Side-chain swaps in a nanobody against a Sphingomonas DUF1318 protein

The surface that this nanobody covered on its target, a DUF1318 domain-containing protein from Sphingomonas, was assembled from helices, strands and loops. It mixed aromatic and aliphatic side chains with polar and charged ones. All structures and binding effects described here were predicted by a model, and experiments might show something different.

Target sequence: MTRALLLGGVLLLAAPGAAQTPALDAARNAGQIGERFDGYIGVASPVTPAVRSQVAAINIRRRTLYSNLAASRSATPQDVGITAGCQLLGRVGPGQAYMLLDGVWRRRGPGQPAPVPDYCG

Starting nanobody: EVQLVESGGGVVQPGRSLRLSCAASGFTFSFSIMHWVRQAPGKGLEWIGNIWPKGNINYNPSLKSLVTISRDDSTNTLYLQMNSLRAEDTAIYYCARLEPGTDTLLYWGKGTLVTVSS

A model of the two together, with the target as the first chain:
């Protein structure tokens, strides 16, 4: 298991703000929102304006976090986001939605492992 | 520093084809979702389409039959092939890299002008 952890982005404290409200939890469990390979939450199917607004707020905070970490590590915000995405995809629960490099929304199936791509090590 | 440099524009007769290029540097191109947009004289920005790292492509439905987006990760180059050009395709064409979670173009070039004129 090769670690792309050289960027230090494996510090879980830096990446996820998941499960912040009951409405977000419900949307996540219903597969309406999900984690993307690049470290951002996507909207897979229609959600309320309130949930859409919360997703946008989380992504803005994630963008700020990834930019700040990138500056301190001589990396790009994109690289930090992809590294964080490896960890966030590892937390996708059964039935929850996710999107990988091909841009296709999927649901984690029963008995399937978390959808961590091979490049994450 | 992120840089995007469009090229391949020029004056072209109606009905002809043209291929635009976008040279990218300063980021991991092979993991980027890349976009093409254009702006015709006196009009707002029009989204043409995007291409995902593994090659999945989404097009503006009104332009789908006119354009083909492709990428070459070995040269960090994004392409836009345009066929059967019409006068209304006259525009400045931009490549762009959008930040997820916003609809704002974060990085884009200065564009390349395409003029379709007889």

Residues are numbered sequentially along each chain, not by an antibody scheme. At the start, all three of the binder's recognition loops reached the target. CDR1 lay against target Gln78, Asp79, Ile82, Leu101 and Tyr119. CDR2 covered target Phe37, Met99 and Leu101 to Gly103, while CDR3 met target Tyr40 and Arg63. Each round made one or two swaps in the current lead, meaning the best binder design up to that point.

1. The variant with p.Ser32Thr and p.Pro53Gly was predicted to bind the target worse, so the starting design remained the lead. Binder Ser32 had hydrogen-bonded to target Gln78, and Pro53 had rested against target Phe37 and Leu101. The variant could not be placed reliably on the target. Glycine removes proline's nonpolar ring and loosens the backbone, while threonine adds a branch, so either swap might have been responsible.

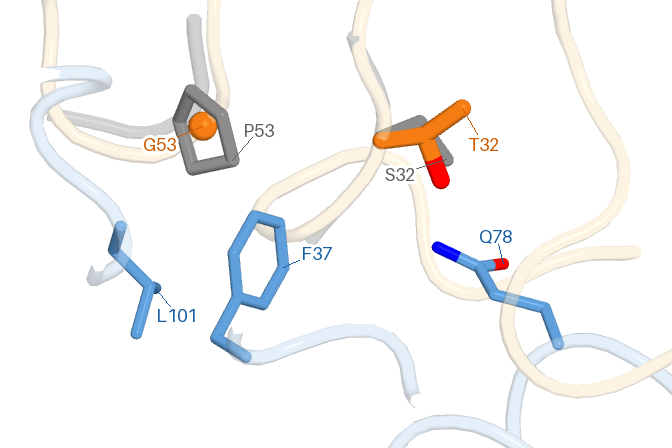
The p.Ser32Thr and p.Pro53Gly swaps overlaid on the earlier pose, with old side chains in gray, new ones in orange, and target Phe37, Gln78 and Leu101 in blue. Only one of the repeated predictions is pictured each time, with dashes for its possible hydrogen bonds; the text goes by what most predictions agree on, which may be fewer bonds.

2. Once p.Asn56Thr and p.Gly101Lys were made, the binder was expected to grip more loosely than the current lead, and both were dropped. Binder Asn56 had formed a hydrogen bond to the backbone of target Asp102, while Gly101 had only grazed target Ala56 and Asn59. No trustworthy pose emerged, so a lost bond or a crowded lysine remained conjecture.

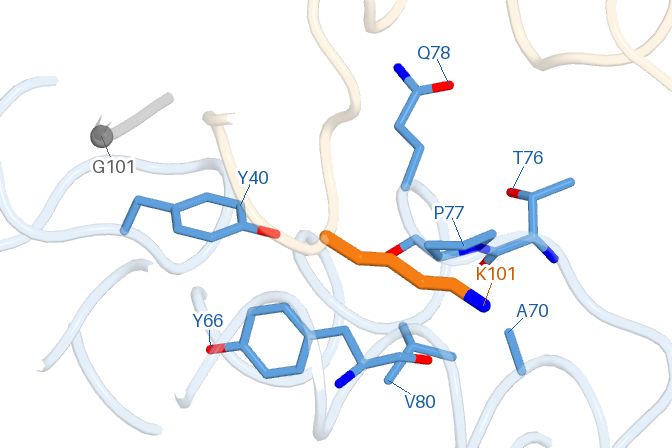
The p.Gly101Lys swap overlaid on the earlier pose, among target residues including Tyr40, Tyr66 and Gln78.

3. With p.Arg97Leu and p.Pro100Val in the binder, the complex was predicted to be less stable, and the lead stood. In CDR3, Arg97 had brushed target Gln78 and Pro100 had leaned on target Tyr40. The new binding geometry was uncertain. Either swap could have altered the loop's shape, but the round did not separate them.

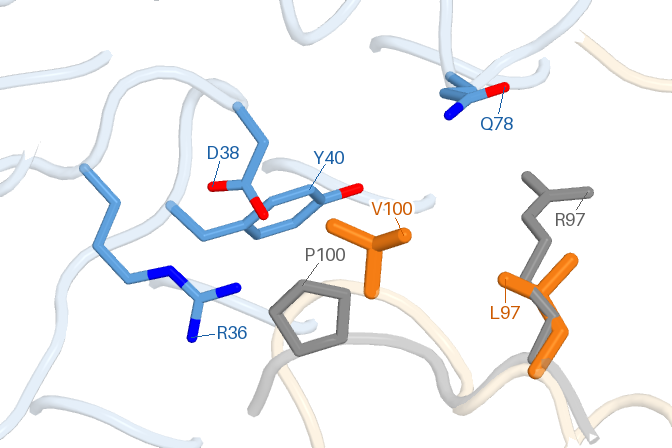
The p.Pro100Val and p.Arg97Leu swaps with target Arg36, Asp38, Tyr40 and Gln78.

4. The mutant carrying p.Lys54Ala and p.Leu106Asp was computed to be affinity-enhancing and became the current lead. Like the lysine before it, binder Ala54 made a backbone-to-backbone hydrogen bond with target Leu101 and sat against that residue and Asp102. These contacts evidently did not need a long, charged side chain. Binder position 106 had no lasting target contact in either form, so the contacts neither explained the gain nor assigned it to one swap.

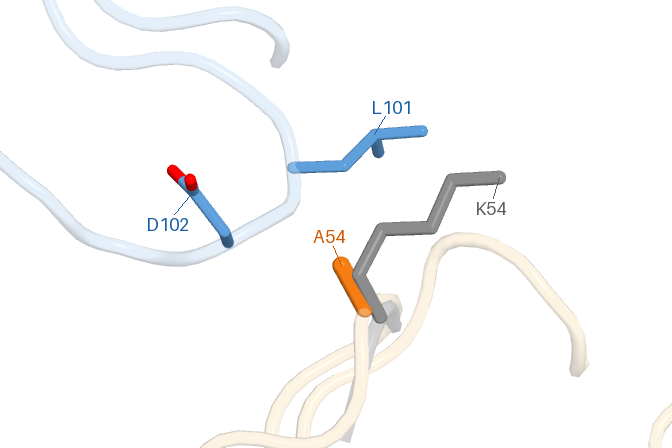
The p.Lys54Ala swap beside target Leu101 and Asp102.

5. Against the current lead, p.Phe27Met with p.Phe31Tyr was predicted to give a poorer binder and was set aside. Binder residue 27 grazed target Gln78 before and after. Phe31, however, had nestled among target Phe37, Ile82, Leu101 and Tyr119, and tyrosine kept only Ile82. Its hydroxyl probably suited this greasy cluster poorly. New contacts from binder Thr28 to target Thr76 and Gln78 did not make up the difference.

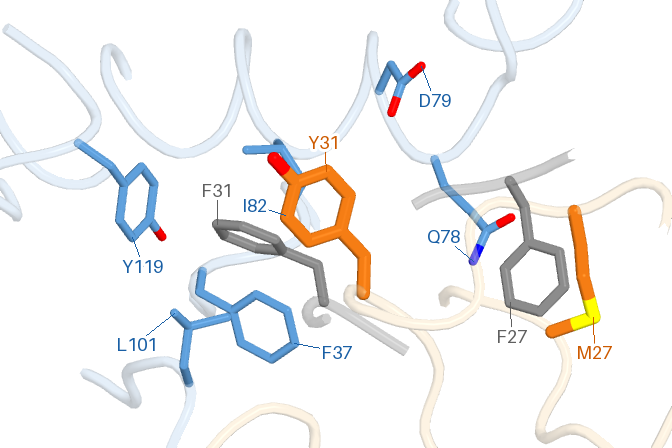
The p.Phe31Tyr and p.Phe27Met swaps with target Phe37, Gln78, Asp79, Ile82, Leu101 and Tyr119.

6. Introduced into the current lead, p.Gly26Asp and p.Pro53Thr severely impaired predicted binding and were discarded. Binder Gly26 had only skimmed target Thr76, whereas Pro53 had pressed against target Phe37 and Leu101. No dependable pose was found. A polar threonine may have been a poor partner for those hydrophobic residues, although the new aspartate could also have contributed.

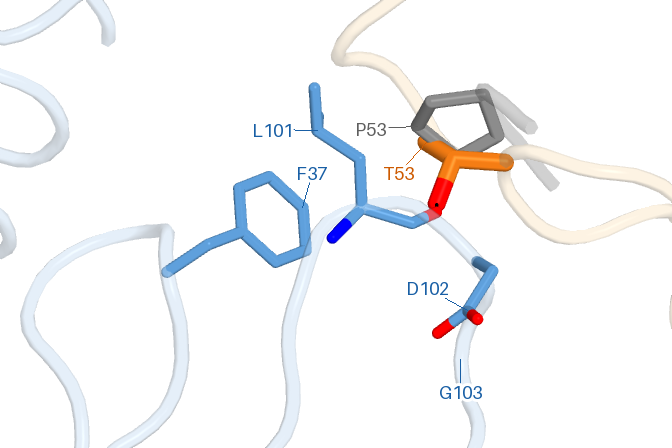
The p.Pro53Thr swap near target Phe37, Leu101, Asp102 and Gly103.

7. The p.Glu99Asn variant bound worse in the model and was not kept. Binder residue 99 made only light contact with target Arg63 in both forms, and binder Pro100 gained a contact with target Asp38. Opposite charges attract even without close packing, so losing a negative charge near the arginine was a plausible cause.

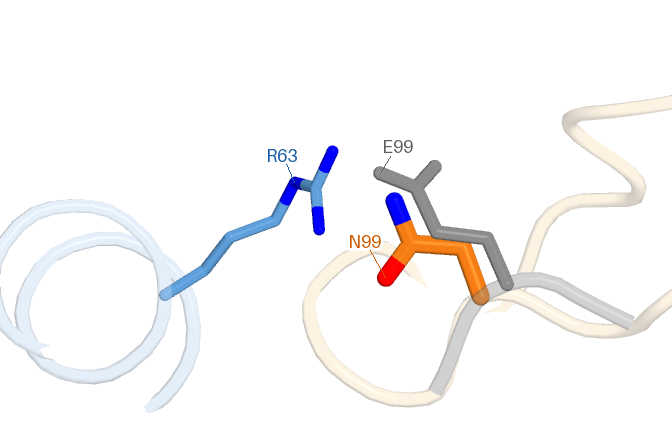
The p.Glu99Asn swap beside target Arg63.

8. Once p.Phe31Tyr and p.Gly101Leu were made, the predicted grip was far looser, and the current lead stayed. Binder Phe31 had occupied the hydrophobic cluster, and Gly101 had lain just within reach of target Arg36, Asp38, Tyr40, Asn59 and Arg63. The variant's placement was unreliable. The drop exceeded that of round 5, hinting that leucine fitted these polar surroundings badly, though it was not tested alone.

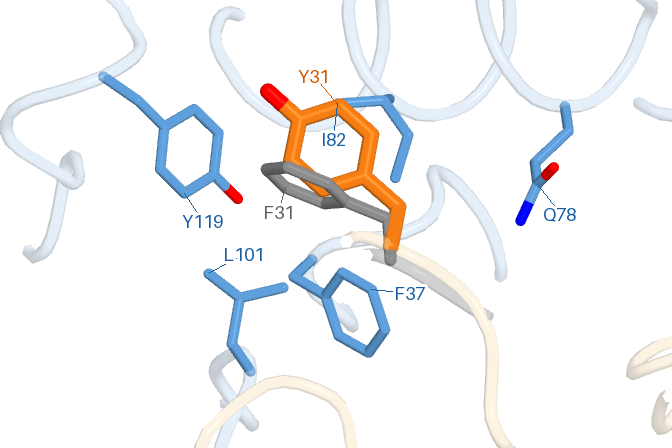
The p.Phe31Tyr swap among target Phe37, Gln78, Ile82, Leu101 and Tyr119.

9. When the binder acquired p.Ile57Thr, the complex was computed to be more stable, and this variant became the current lead. Neither side chain at this CDR2 position touched the target consistently, so the contacts offered no explanation. An indirect effect on the loop was possible.

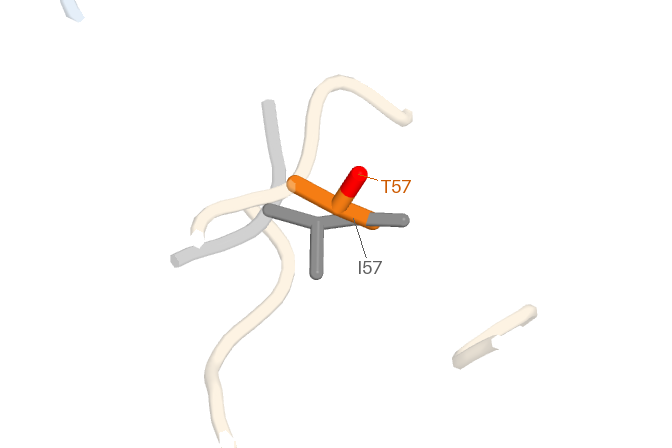
The p.Ile57Thr swap, with no target residue near enough to be drawn.

10. The p.Ser32Gly mutant was classed as affinity-neutral by prediction, and the lead kept its serine. The hydrogen bond to target Gln78 gave way to a glancing contact. That bond apparently contributed little overall, as often happens when water can satisfy the same polar groups.

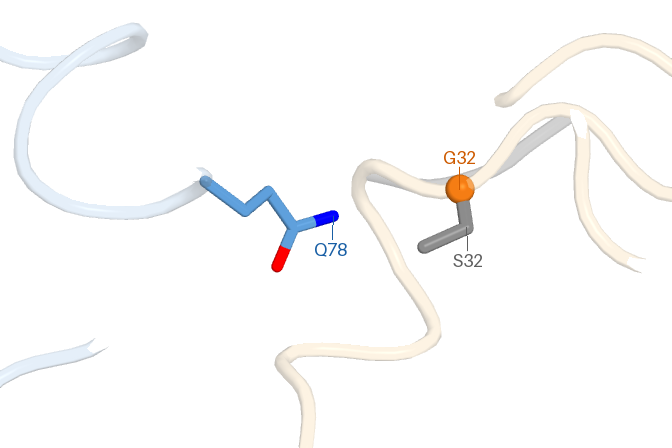
The p.Ser32Gly swap beside target Gln78.

11. Against the current lead, p.Thr28Pro with p.Gly101Pro was predicted to leave binding about unchanged, and neither was adopted. Binder residue 28 traded hydrogen bonds with target Gln78 and Asp79 for packing against both and Ile82. Pro101 settled against target Tyr40, Asn59 and Arg63, which glycine had merely brushed. Elsewhere, binder Arg97 gained a hydrogen bond to target Gln78, while binder Trp52 lost its contact with target Phe37. The gains and losses may have cancelled.

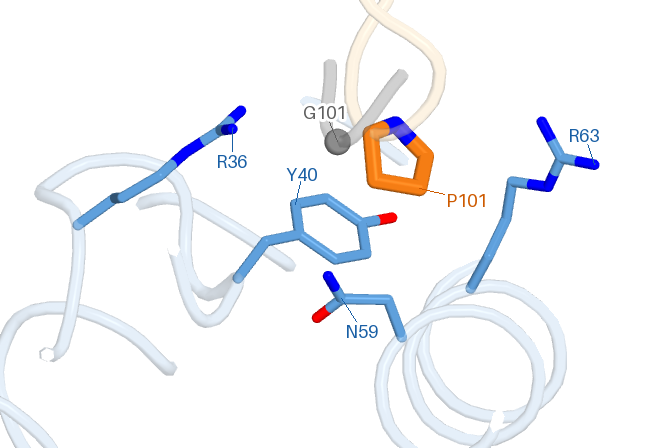
The p.Gly101Pro swap with target Arg36, Tyr40, Asn59 and Arg63.

12. Placed in the current lead, p.Pro53Leu sharply impaired modelled binding and was rejected. Proline had fitted against target Phe37 and Leu101, whereas the leucine variant had no convincing pose. Since leucine is also hydrophobic, greasiness alone seemed insufficient. Proline's compact ring or restrained backbone probably mattered, which also fitted the losses in the rounds containing glycine and threonine here.

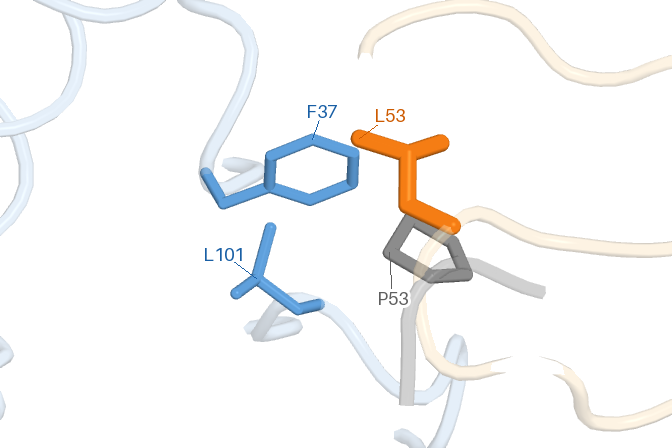
The p.Pro53Leu swap beside target Phe37 and Leu101.

13. The p.Arg97Ser variant was predicted to bind far worse, so arginine stayed. Binder Arg97 had scarcely reached target Gln78, and serine made no consistent contact, a difference too small to explain the loss. Arginine at the base of CDR3 may have supported the loop's shape, an idea compatible with round 3.

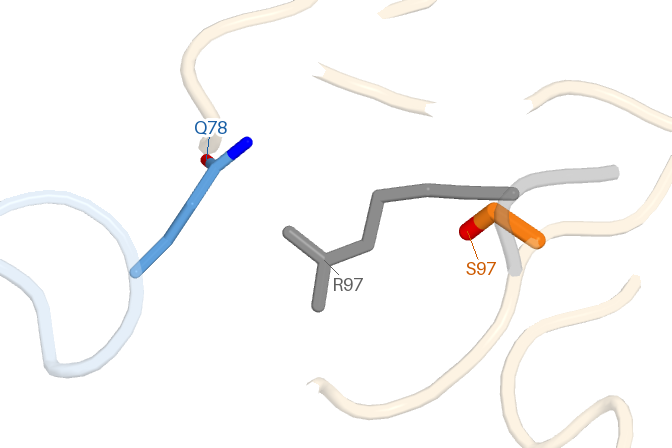
The p.Arg97Ser swap near target Gln78.

14. Once p.Leu98Gln and p.Thr102Glu were made, the binder was expected to grip more tightly, and it became the current lead. Binder residue 98 had no regular target contact before or after. Thr102 had only grazed target Arg63, but Glu102 lay against it and formed a salt bridge. The backbone of binder Gly101 also gained a hydrogen bond to target Asp38. Charge pairing by the longer, acidic side chain was a plausible explanation, although neither swap was tested separately.

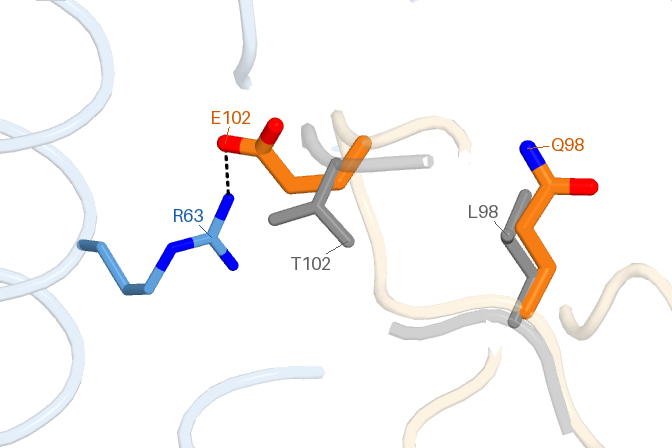
The p.Thr102Glu and p.Leu98Gln swaps with target Arg63.

15. With p.Gln98Glu and p.Glu99Asn, the complex was predicted to be less stable, and the pair was dropped. Binder Glu99 by now had its own salt bridge to target Arg63, which asparagine reduced to a hydrogen bond. Binder Gly101 lost its bond to target Asp38, though Pro100 gained packing there. Glu98 made no sustained target contact, suggesting that a charge moved one position along could not stand in for Glu99.

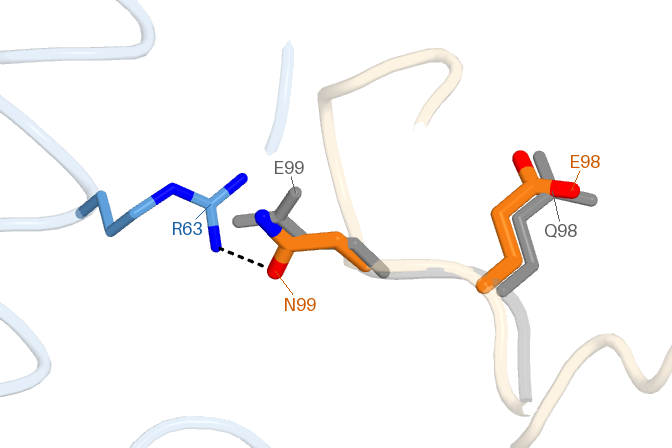
The p.Glu99Asn and p.Gln98Glu swaps with target Arg63.

16. The mutant combining p.Asn56Tyr and p.Pro100Glu was computed to be strongly affinity-reducing and was not carried forward. Binder Tyr56 hardly reached target Asp102, losing asparagine's packing and its hydrogen bond to that residue's backbone. Glu100 preserved proline's contacts with target Tyr40 and Arg63, added packing against Asp38 and Gln78, and hydrogen-bonded to the latter. Added contacts can be costly, because these brought an acid beside another acid. That repulsion, a more flexible loop or the loss at position 56 could each have contributed.

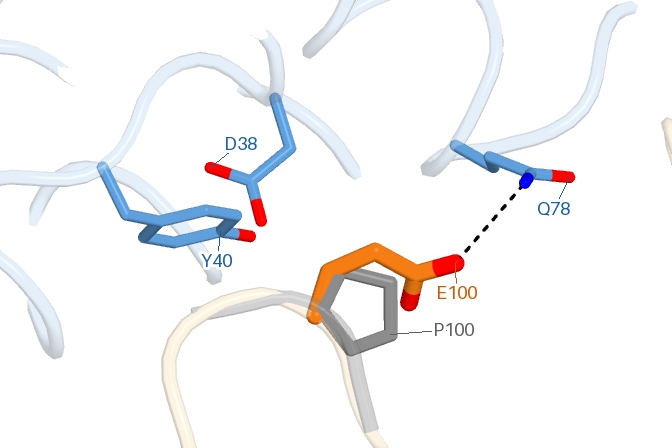
The p.Pro100Glu swap with target Asp38, Tyr40 and Gln78.

17. Against the current lead, p.Phe31Tyr alone was predicted to make a poorer binder, and phenylalanine was retained. As in round 5, contacts with target Phe37, Leu101 and Tyr119 disappeared, leaving only Ile82. This time the swap was isolated, supporting the inference that the cluster accommodated an added hydroxyl poorly.

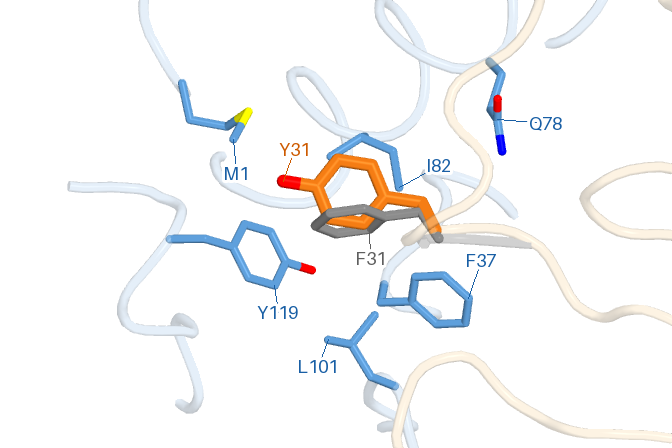
The p.Phe31Tyr swap with target residues including Phe37, Ile82, Leu101 and Tyr119.

The best design overall was the lead from round 14, carrying p.Lys54Ala, p.Ile57Thr, p.Leu98Gln, p.Thr102Glu and p.Leu106Asp. It was predicted to bind far better than the start, and its interface was modelled with confidence.

Final nanobody: EVQLVESGGGVVQPGRSLRLSCAASGFTFSFSIMHWVRQAPGKGLEWIGNIWPAGNTNYNPSLKSLVTISRDDSTNTLYLQMNSLRAEDTAIYYCARQEPGEDTLDYWGKGTLVTVSS

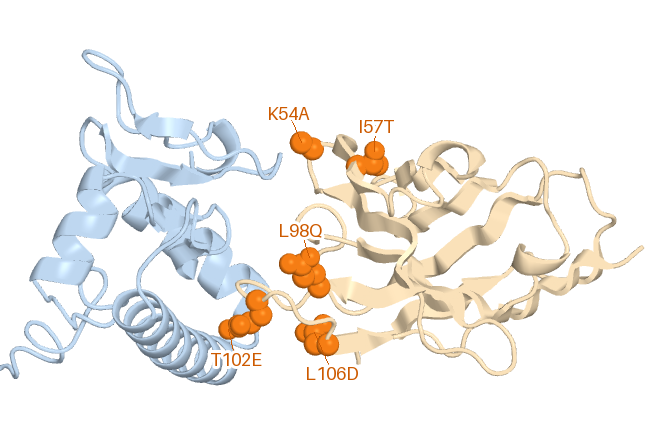
The whole final complex, with the target in pale blue, the binder in pale orange and the side chains that differ from the start as orange spheres.

For this target, the predictions favored a close hydrophobic fit around target Phe37 and Leu101, supplied by binder Phe31 and Pro53 alongside Trp52, which was never varied. They also favored acidic side chains at binder positions 99 and 102, both paired with target Arg63. Between those acids, the best design set Pro100 against target Tyr40 and bonded the Gly101 backbone to target Asp38. Alanine sufficed at binder position 54, where the backbone made the hydrogen bond, and Asn56 held the backbone of target Asp102. The hydrogen bonds from binder Thr28 and Ser32 appeared more negotiable, while Arg97 and Thr57 were preferred despite little or no target contact.

The predictions argued against adding a hydroxyl at binder position 31, replacing Pro53 or Arg97, and removing the charge at 99. On weaker evidence from paired swaps, they also disfavored replacing Asn56 or Pro100 and putting a long side chain at binder position 101.